Q: The target is a PTS lactose/cellobiose transporter subunit IIA from Erysipelotrichia, and the binder is a nanobody.

Target sequence: MHGLELISFKIINHVGAARDKFIEAIAAAKKNDFPLAEKLLKEGEAQFIIGHRAHTELIQQDVRSESVVMSLLLTHAQDQLMSAEAFKIIASELIDVYKRINNV

Starting design: QVQLVESGGGLVQVGGSLRLSCVVSGSDFSKSLIGWYRQAPGKRREMVADILPDGYIMYAGSVKGRFTISRDNAKKTSYLQMNNVKPEDTGVYYCRLLYDEPYWGQGTQVTVSS

How does the nanobody sit?

A: It lies across target helices. A structure prediction model supplies every structure and outcome here, so none is measured. Numbering is sequential along each chain, without an antibody scheme.

Binder Leu33 and Pro53 rest on target Phe9, Leu52 on Ile12, and Leu98 on Glu5 and Leu6. Binder Met47 and Met58 cover target Val69, with Met58 also reaching Leu73. Target His76 has a hydrogen bond with binder Asp54 and lies against Tyr56. Target Glu5 forms a salt bridge with binder Arg96 but also sits near the like-charged Asp50.

Q: Trial 1 is P53A+R96L+Y99W+D100G. Pro53 touches target Phe9, Arg96 pairs with Glu5, and Tyr99 and Asp100 graze the first helix. What happens?

A: The variant comes out far behind in the prediction, with no reliable pose. Leucine cannot form the salt bridge, a plausible cost, though four substitutions share the result.

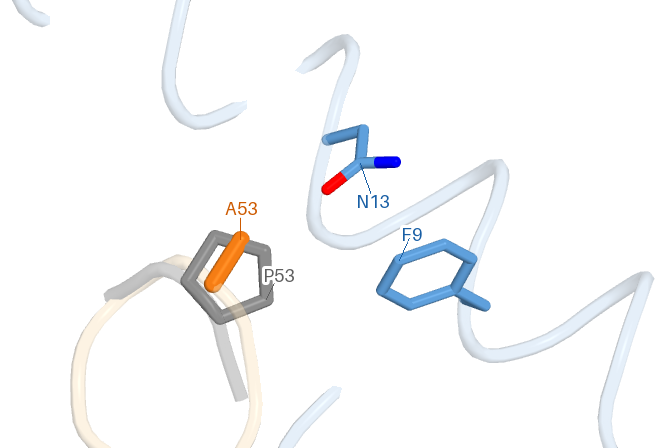
P53A near target Phe9 and Asn13, with the old side chain gray, the new one orange and target residues blue. Throughout, dashed lines are the polar contacts of just the one model drawn; a bond that most other predictions lack is treated as absent in the text.

Q: Trial 2 is L33F+I34V+Y99L+P102E. Leu33 lies on target Phe9, Tyr99 skims Leu6, Phe9 and Asn13, and Ile34 and Pro102 make no lasting contact. The outcome?

A: Predicted affinity increases, and all four carry forward in the running best. Phe33 spans target Glu5, Phe9 and Leu73, Leu99 settles on Phe9, and the backbone of binder Lys31 hydrogen-bonds to target Asn13. Binder Leu52 and Pro53 lose their packing, and Glu102 lands near the like-charged target Glu5. Fuller nonpolar cover of Phe9 may outweigh those costs, but no substitution is isolated.

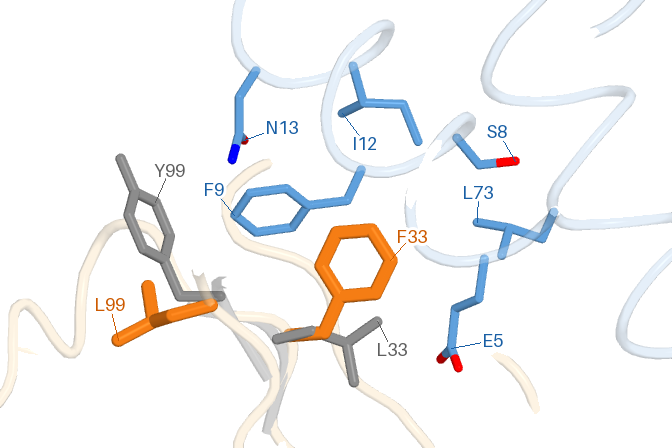
L33F and Y99L around target Glu5, Phe9, Asn13 and Leu73.

Q: In trial 3, L52V+R96Y+D100L+E102D, Leu52 starts out brushing target Ile12, Leu73 and His76, and Asp100 brushing Met1. Arg96 and Glu102 both face Glu5. How does it fare?

A: Predicted affinity decreases sharply, and the pose is uncertain. Tyrosine leaves target Glu5 without its positive partner, which may contribute.

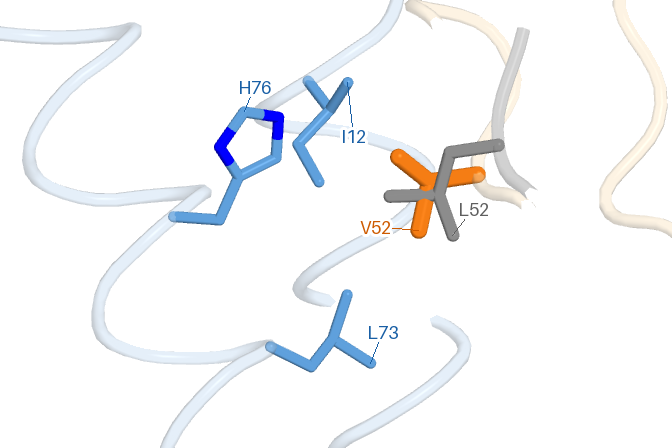
L52V beside target Ile12, Leu73 and His76.

Q: Trial 4 is D50E alone, lengthening the acid near target Glu5. Does it matter?

A: The prediction is about level, so the running best keeps Asp50. Glu50 is still a negative charge near target Glu5, so any repulsion presumably remains.

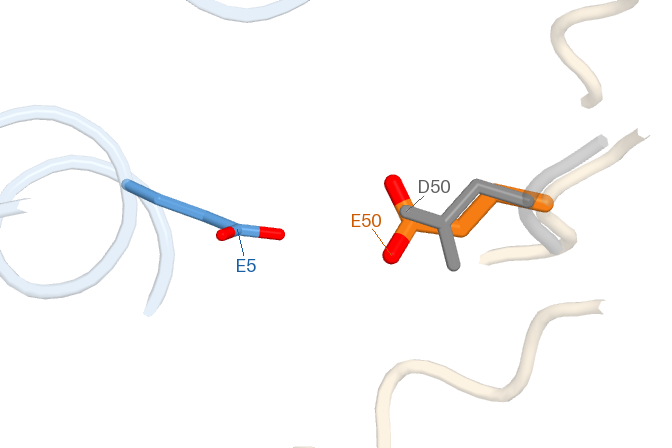
D50E next to target Glu5.

Q: Trial 5 is Y56F+E102D. Tyr56 leans on target His76, and Glu102 is near Glu5. What follows?

A: This pair comes out behind in the prediction. Phe56 still meets target His76, Asp102 touches and hydrogen-bonds to His2, and Pro53 regains Phe9. However, binder Lys31 loses its bond to target Asn13, and Leu98 leaves Glu5. Those losses may outweigh the gains, and either substitution could be responsible.

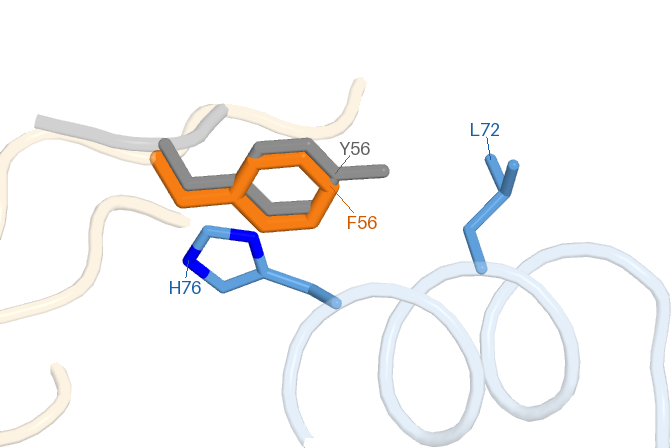
Y56F with target Leu72 and His76.

Q: Trial 6 is S32I+F33H+D54R+L98K. Ser32 grazes target Phe9, Phe33 covers Glu5, Phe9 and Leu73, Asp54 bonds to His76, and Leu98 touches Met1 and Glu5. The result?

A: It falls far behind in the prediction, without a dependable placement. Two nonpolar contacts turn polar and the partner of target His76 reverses charge, any of which could hurt.

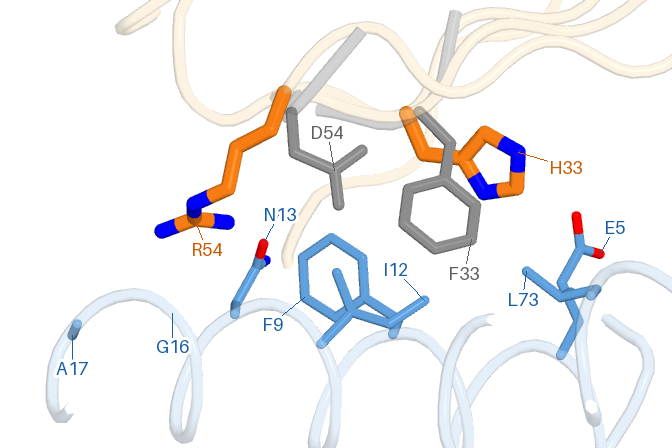
F33H and D54R near target Phe9, Ile12, Asn13 and Leu73.

Q: What about trial 7, F33Y+Y59W+R96K+L99V? Phe33 and Leu99 flank target Phe9, Tyr59 skims Val69, and Arg96 pairs with Glu5.

A: Predicted affinity decreases steeply, and no clear pose emerges. Lysine keeps the charge but lacks arginine's forked hydrogen-bonding tip, while Tyr33 brings a hydroxyl toward a nonpolar patch. Both are possible explanations.

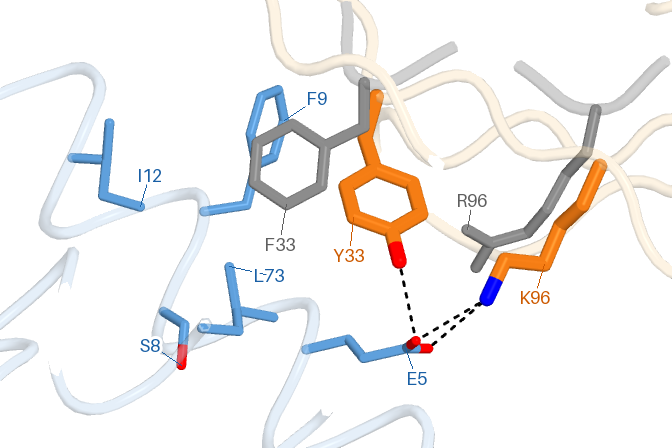
F33Y and R96K facing target Glu5, Phe9 and Leu73.

Q: Trial 8 is Y56S+Y59W+L99W+D100Y. Tyr56 rests on target His76 and Leu99 on Phe9, while Tyr59 and Asp100 lightly touch Val69 and Met1. Where does it land?

A: Far behind in the prediction, with its position unresolved. Serine removes the ring beside target His76, and three bulkier side chains may crowd the interface.

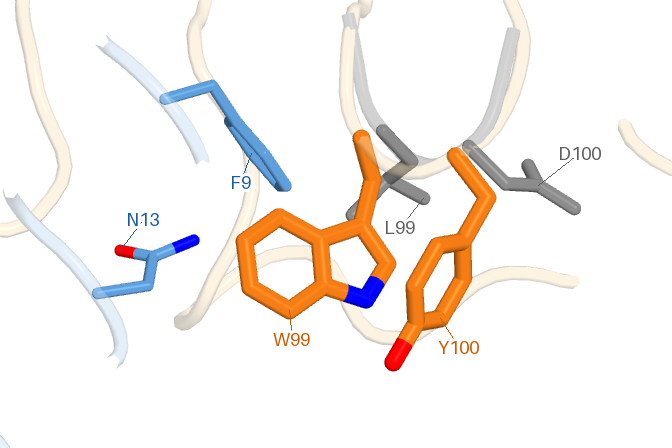
L99W and D100Y near target Phe9 and Asn13.

Q: Trial 9 is D54S alone, at the residue hydrogen-bonded to target His76. What is the effect?

A: Predicted affinity decreases greatly, and the model cannot place the binder with confidence. This loss belongs to one substitution. Serine can hydrogen-bond, but it is shorter and uncharged, so the histidine probably needs aspartate's reach or charge.

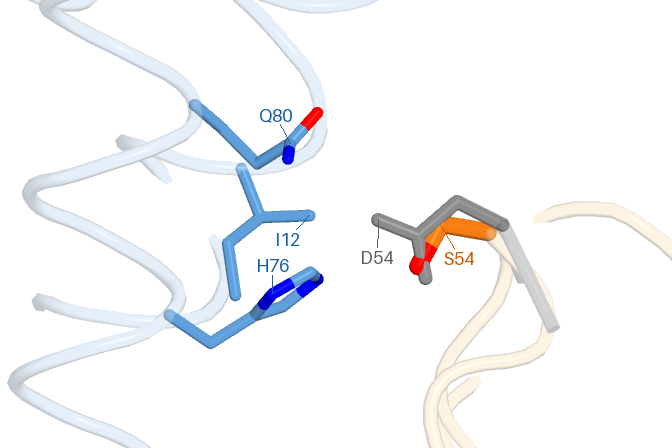
D54S with target Ile12, His76 and Gln80.

Q: Trial 10, D54E+Y56T, changes both residues that hold target His76. How does that go?

A: The design ends up far behind in the prediction, lacking a settled pose. Glutamate keeps the charge, so either its extra length fits poorly or losing the Tyr56 ring is costly, or both.

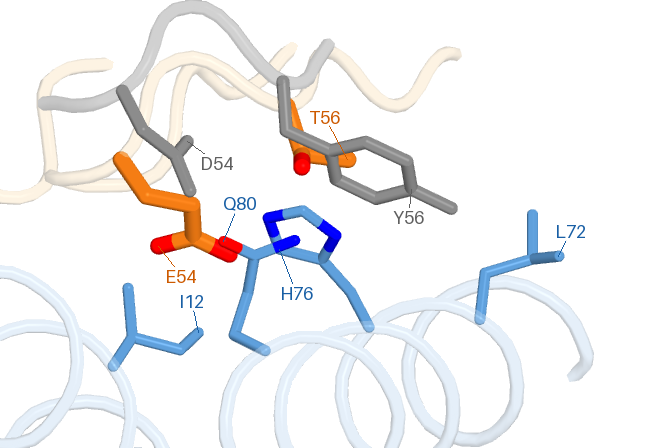
D54E and Y56T around target Leu72, His76 and Gln80.

Q: Trial 11 is D50E+M58L. Asp50 sits near target Glu5, and Met58 lies over Val69 and Leu73. What does the model give?

A: The pair comes out ahead in the prediction and joins the running best. Leu58 keeps both contacts and adds target Leu72, while Glu50 remains near Glu5. Since D50E alone changes little, leucine is the likelier source, its branched end apparently suiting this aliphatic patch.

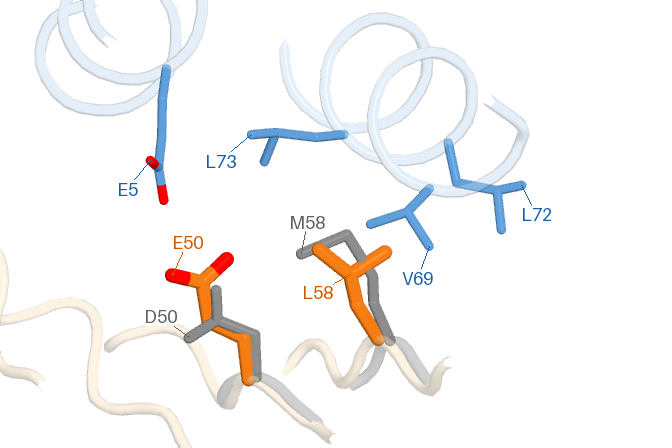
M58L and D50E with target Glu5, Val69, Leu72 and Leu73.

Q: Trial 12 is K31S+F33V+Y56L+Y59M. The Lys31 backbone bonds to target Asn13, Phe33 covers Phe9 and its surroundings, Tyr56 meets His76, and Tyr59 grazes Val69. The outcome?

A: A large decrease in predicted affinity, with no trustworthy pose. Serine could still make a backbone bond, so the missing rings at 33 and 56 are likelier suspects.

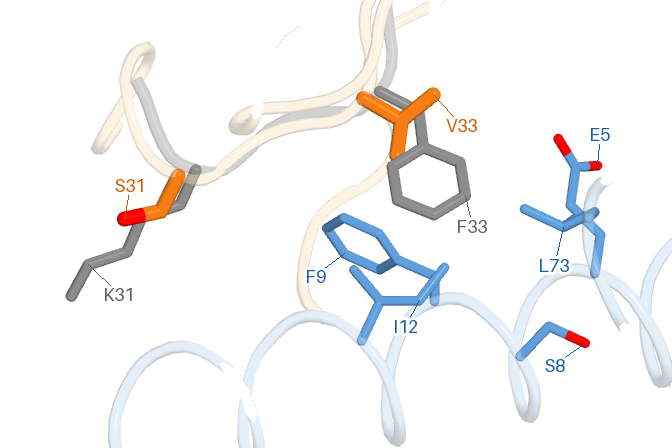
F33V and K31S near target Glu5, Phe9, Ile12 and Leu73.

Q: And trial 13, Y56R+Y59R, replacing the tyrosine on target His76 and the one skimming Val69?

A: It comes out far behind in the prediction, and its placement is unclear. Flexible, positive side chains may be poor partners for a histidine and the nonpolar patch beside it.

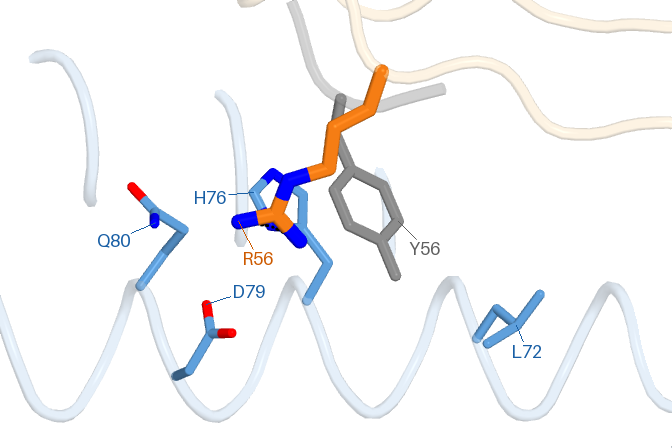
Y56R among target Leu72, His76, Asp79 and Gln80.

Q: Trial 14 is E50Y+Y56Q+L58F+R96H. Glu50 and Arg96 face target Glu5, Tyr56 touches His76, and Leu58 covers Val69, Leu72 and Leu73. What happens?

A: Predicted affinity decreases heavily, leaving no firm pose. Any relief from removing an acid near target Glu5 seems overwhelmed, perhaps because the short, mostly neutral His96 cannot replace arginine, or because the packing at 56 and 58 changes.

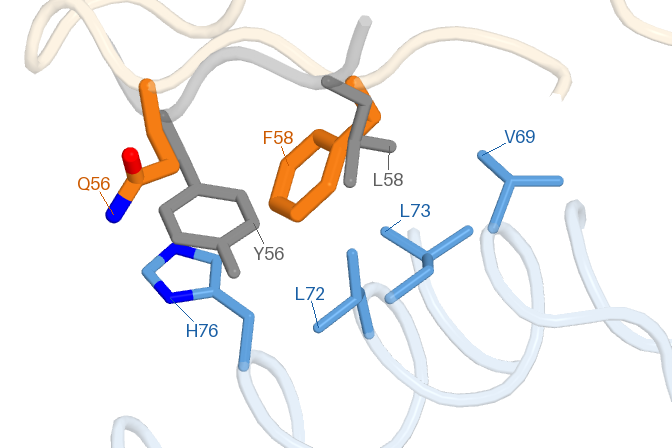
L58F and Y56Q against target Val69, Leu72, Leu73 and His76.

Q: Trial 15 is D54S+L58I, altering the hydrogen-bond partner of target His76 and the leucine on Val69, Leu72 and Leu73. How does it compare?

A: It lands far behind in the prediction, with a doubtful pose. D54S alone does the same in trial 9, so this says little about isoleucine.

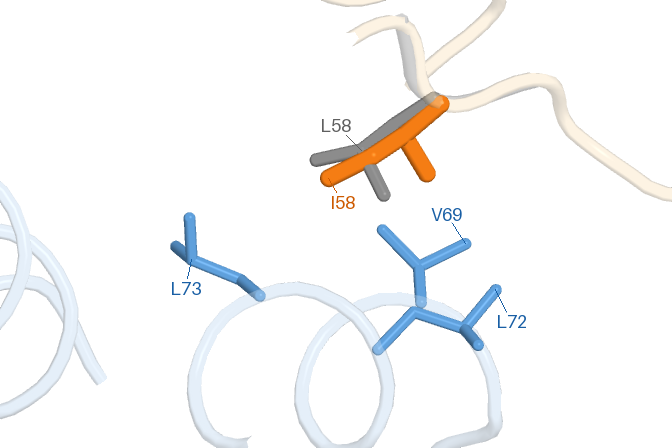
L58I over target Val69, Leu72 and Leu73.

Q: Trial 16 is P53S alone. At this stage Pro53 only brushes target Asn13. What changes?

A: Predicted affinity increases, and Ser53 enters the running best. It hydrogen-bonds to target Asn13, which proline's side chain cannot do, and that probably explains the gain. The packing also shifts: binder Leu98 trades target Leu6 for Phe9, and binder Phe33 leaves Leu73.

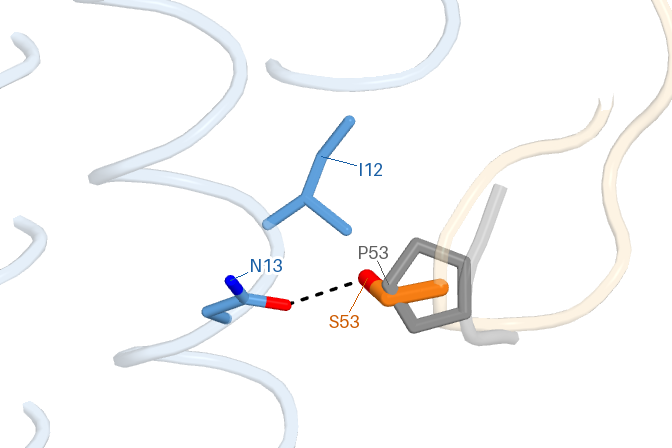
P53S beside target Ile12 and Asn13.

Q: Trial 17 is F33H+L52V. Phe33 now rests on target Phe9, and Leu52 on Leu73. The result?

A: The variant is far behind in the prediction. His33 still touches target Phe9, and Val52 meets Ile12 instead of Leu73. These contacts hardly explain so large a drop, though a more polar ring and a shorter side chain may bury the nonpolar surface less well.

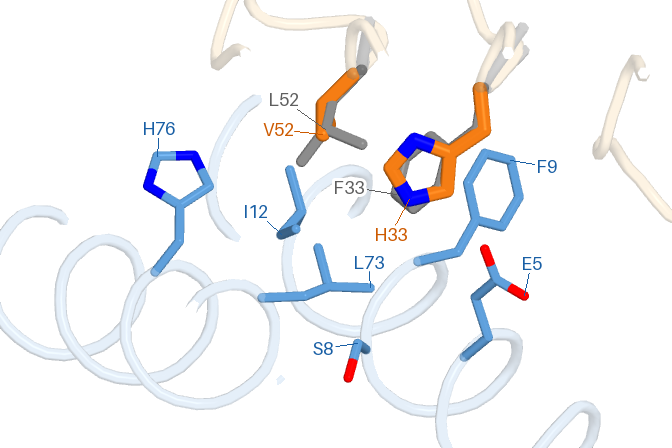
F33H and L52V near target Phe9, Ile12 and Leu73.

Q: Trial 18 is S32F+D54G+Y56I+R96H. Ser32 grazes target Phe9, Asp54 touches Ile12 and bonds to His76, Tyr56 also meets His76, and Arg96 pairs with Glu5. How does it do?

A: Predicted affinity decreases markedly, and no convincing pose appears. Glycine has no side chain to offer target His76, which fits the D54S result, though the other substitutions may add to the loss.

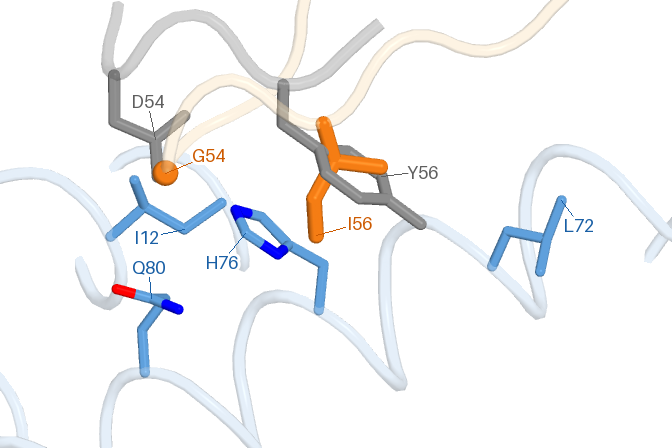
D54G and Y56I around target Ile12, Leu72 and His76.

Q: Trial 19 is Y56V+L58R. Tyr56 lies against target His76, and Leu58 against Val69, Leu72 and Leu73. What is the outcome?

A: It comes out far behind in the prediction, with no definite placement. Arginine would put a charge on a hydrocarbon surface, and valine offers the histidine no ring, so both may cost something.

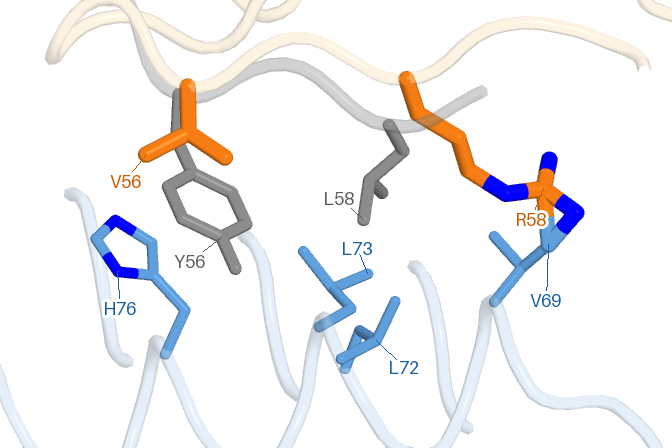
L58R and Y56V by target Val69, Leu72, Leu73 and His76.

Q: Which design is best overall?

A: The one from trial 16, carrying L33F+I34V+D50E+P53S+M58L+Y99L+P102E. It comes out far ahead of the start in the prediction, with a confidently modelled interface.

Final design: QVQLVESGGGLVQVGGSLRLSCVVSGSDFSKSFVGWYRQAPGKRREMVAEILSDGYILYAGSVKGRFTISRDNAKKTSYLQMNNVKPEDTGVYYCRLLLDEEYWGQGTQVTVSS

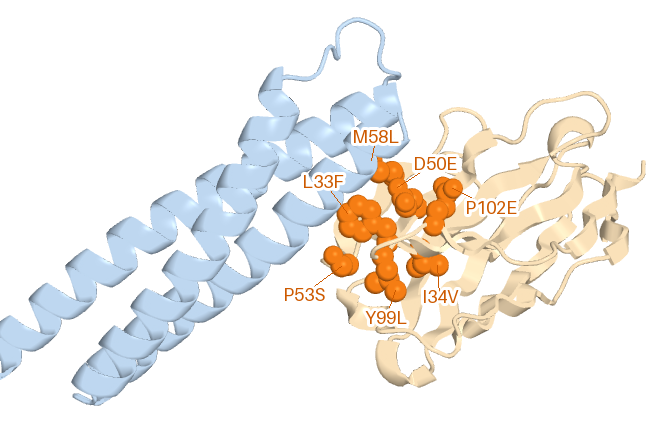
The whole final complex, with the target pale blue, the binder pale orange and side chains that differ from the start as orange spheres.

Q: What does this target want from a binder?

A: The predictions favor nonpolar cover on two patches: binder Phe33 and Leu98 on target Phe9, and binder Met47, Leu52 and Leu58 across target Val69, Leu72 and Leu73. Around these they favor well-placed polar partners. Binder Asp54 bonds to target His76 with Tyr56 alongside, Ser53 and the Lys31 backbone bond to target Asn13, and Arg96 pairs with target Glu5.

Single substitutions support aspartate at 54 and serine at 53, and show little preference between the two acids at 50. The rest is less certain. Every variant replacing Tyr56, Arg96 or Phe33 falls behind in the prediction, but always with other changes. On that evidence, the predictions favor keeping those three, and avoiding a shortened side chain at 54 or charged and polar groups on the nonpolar patches.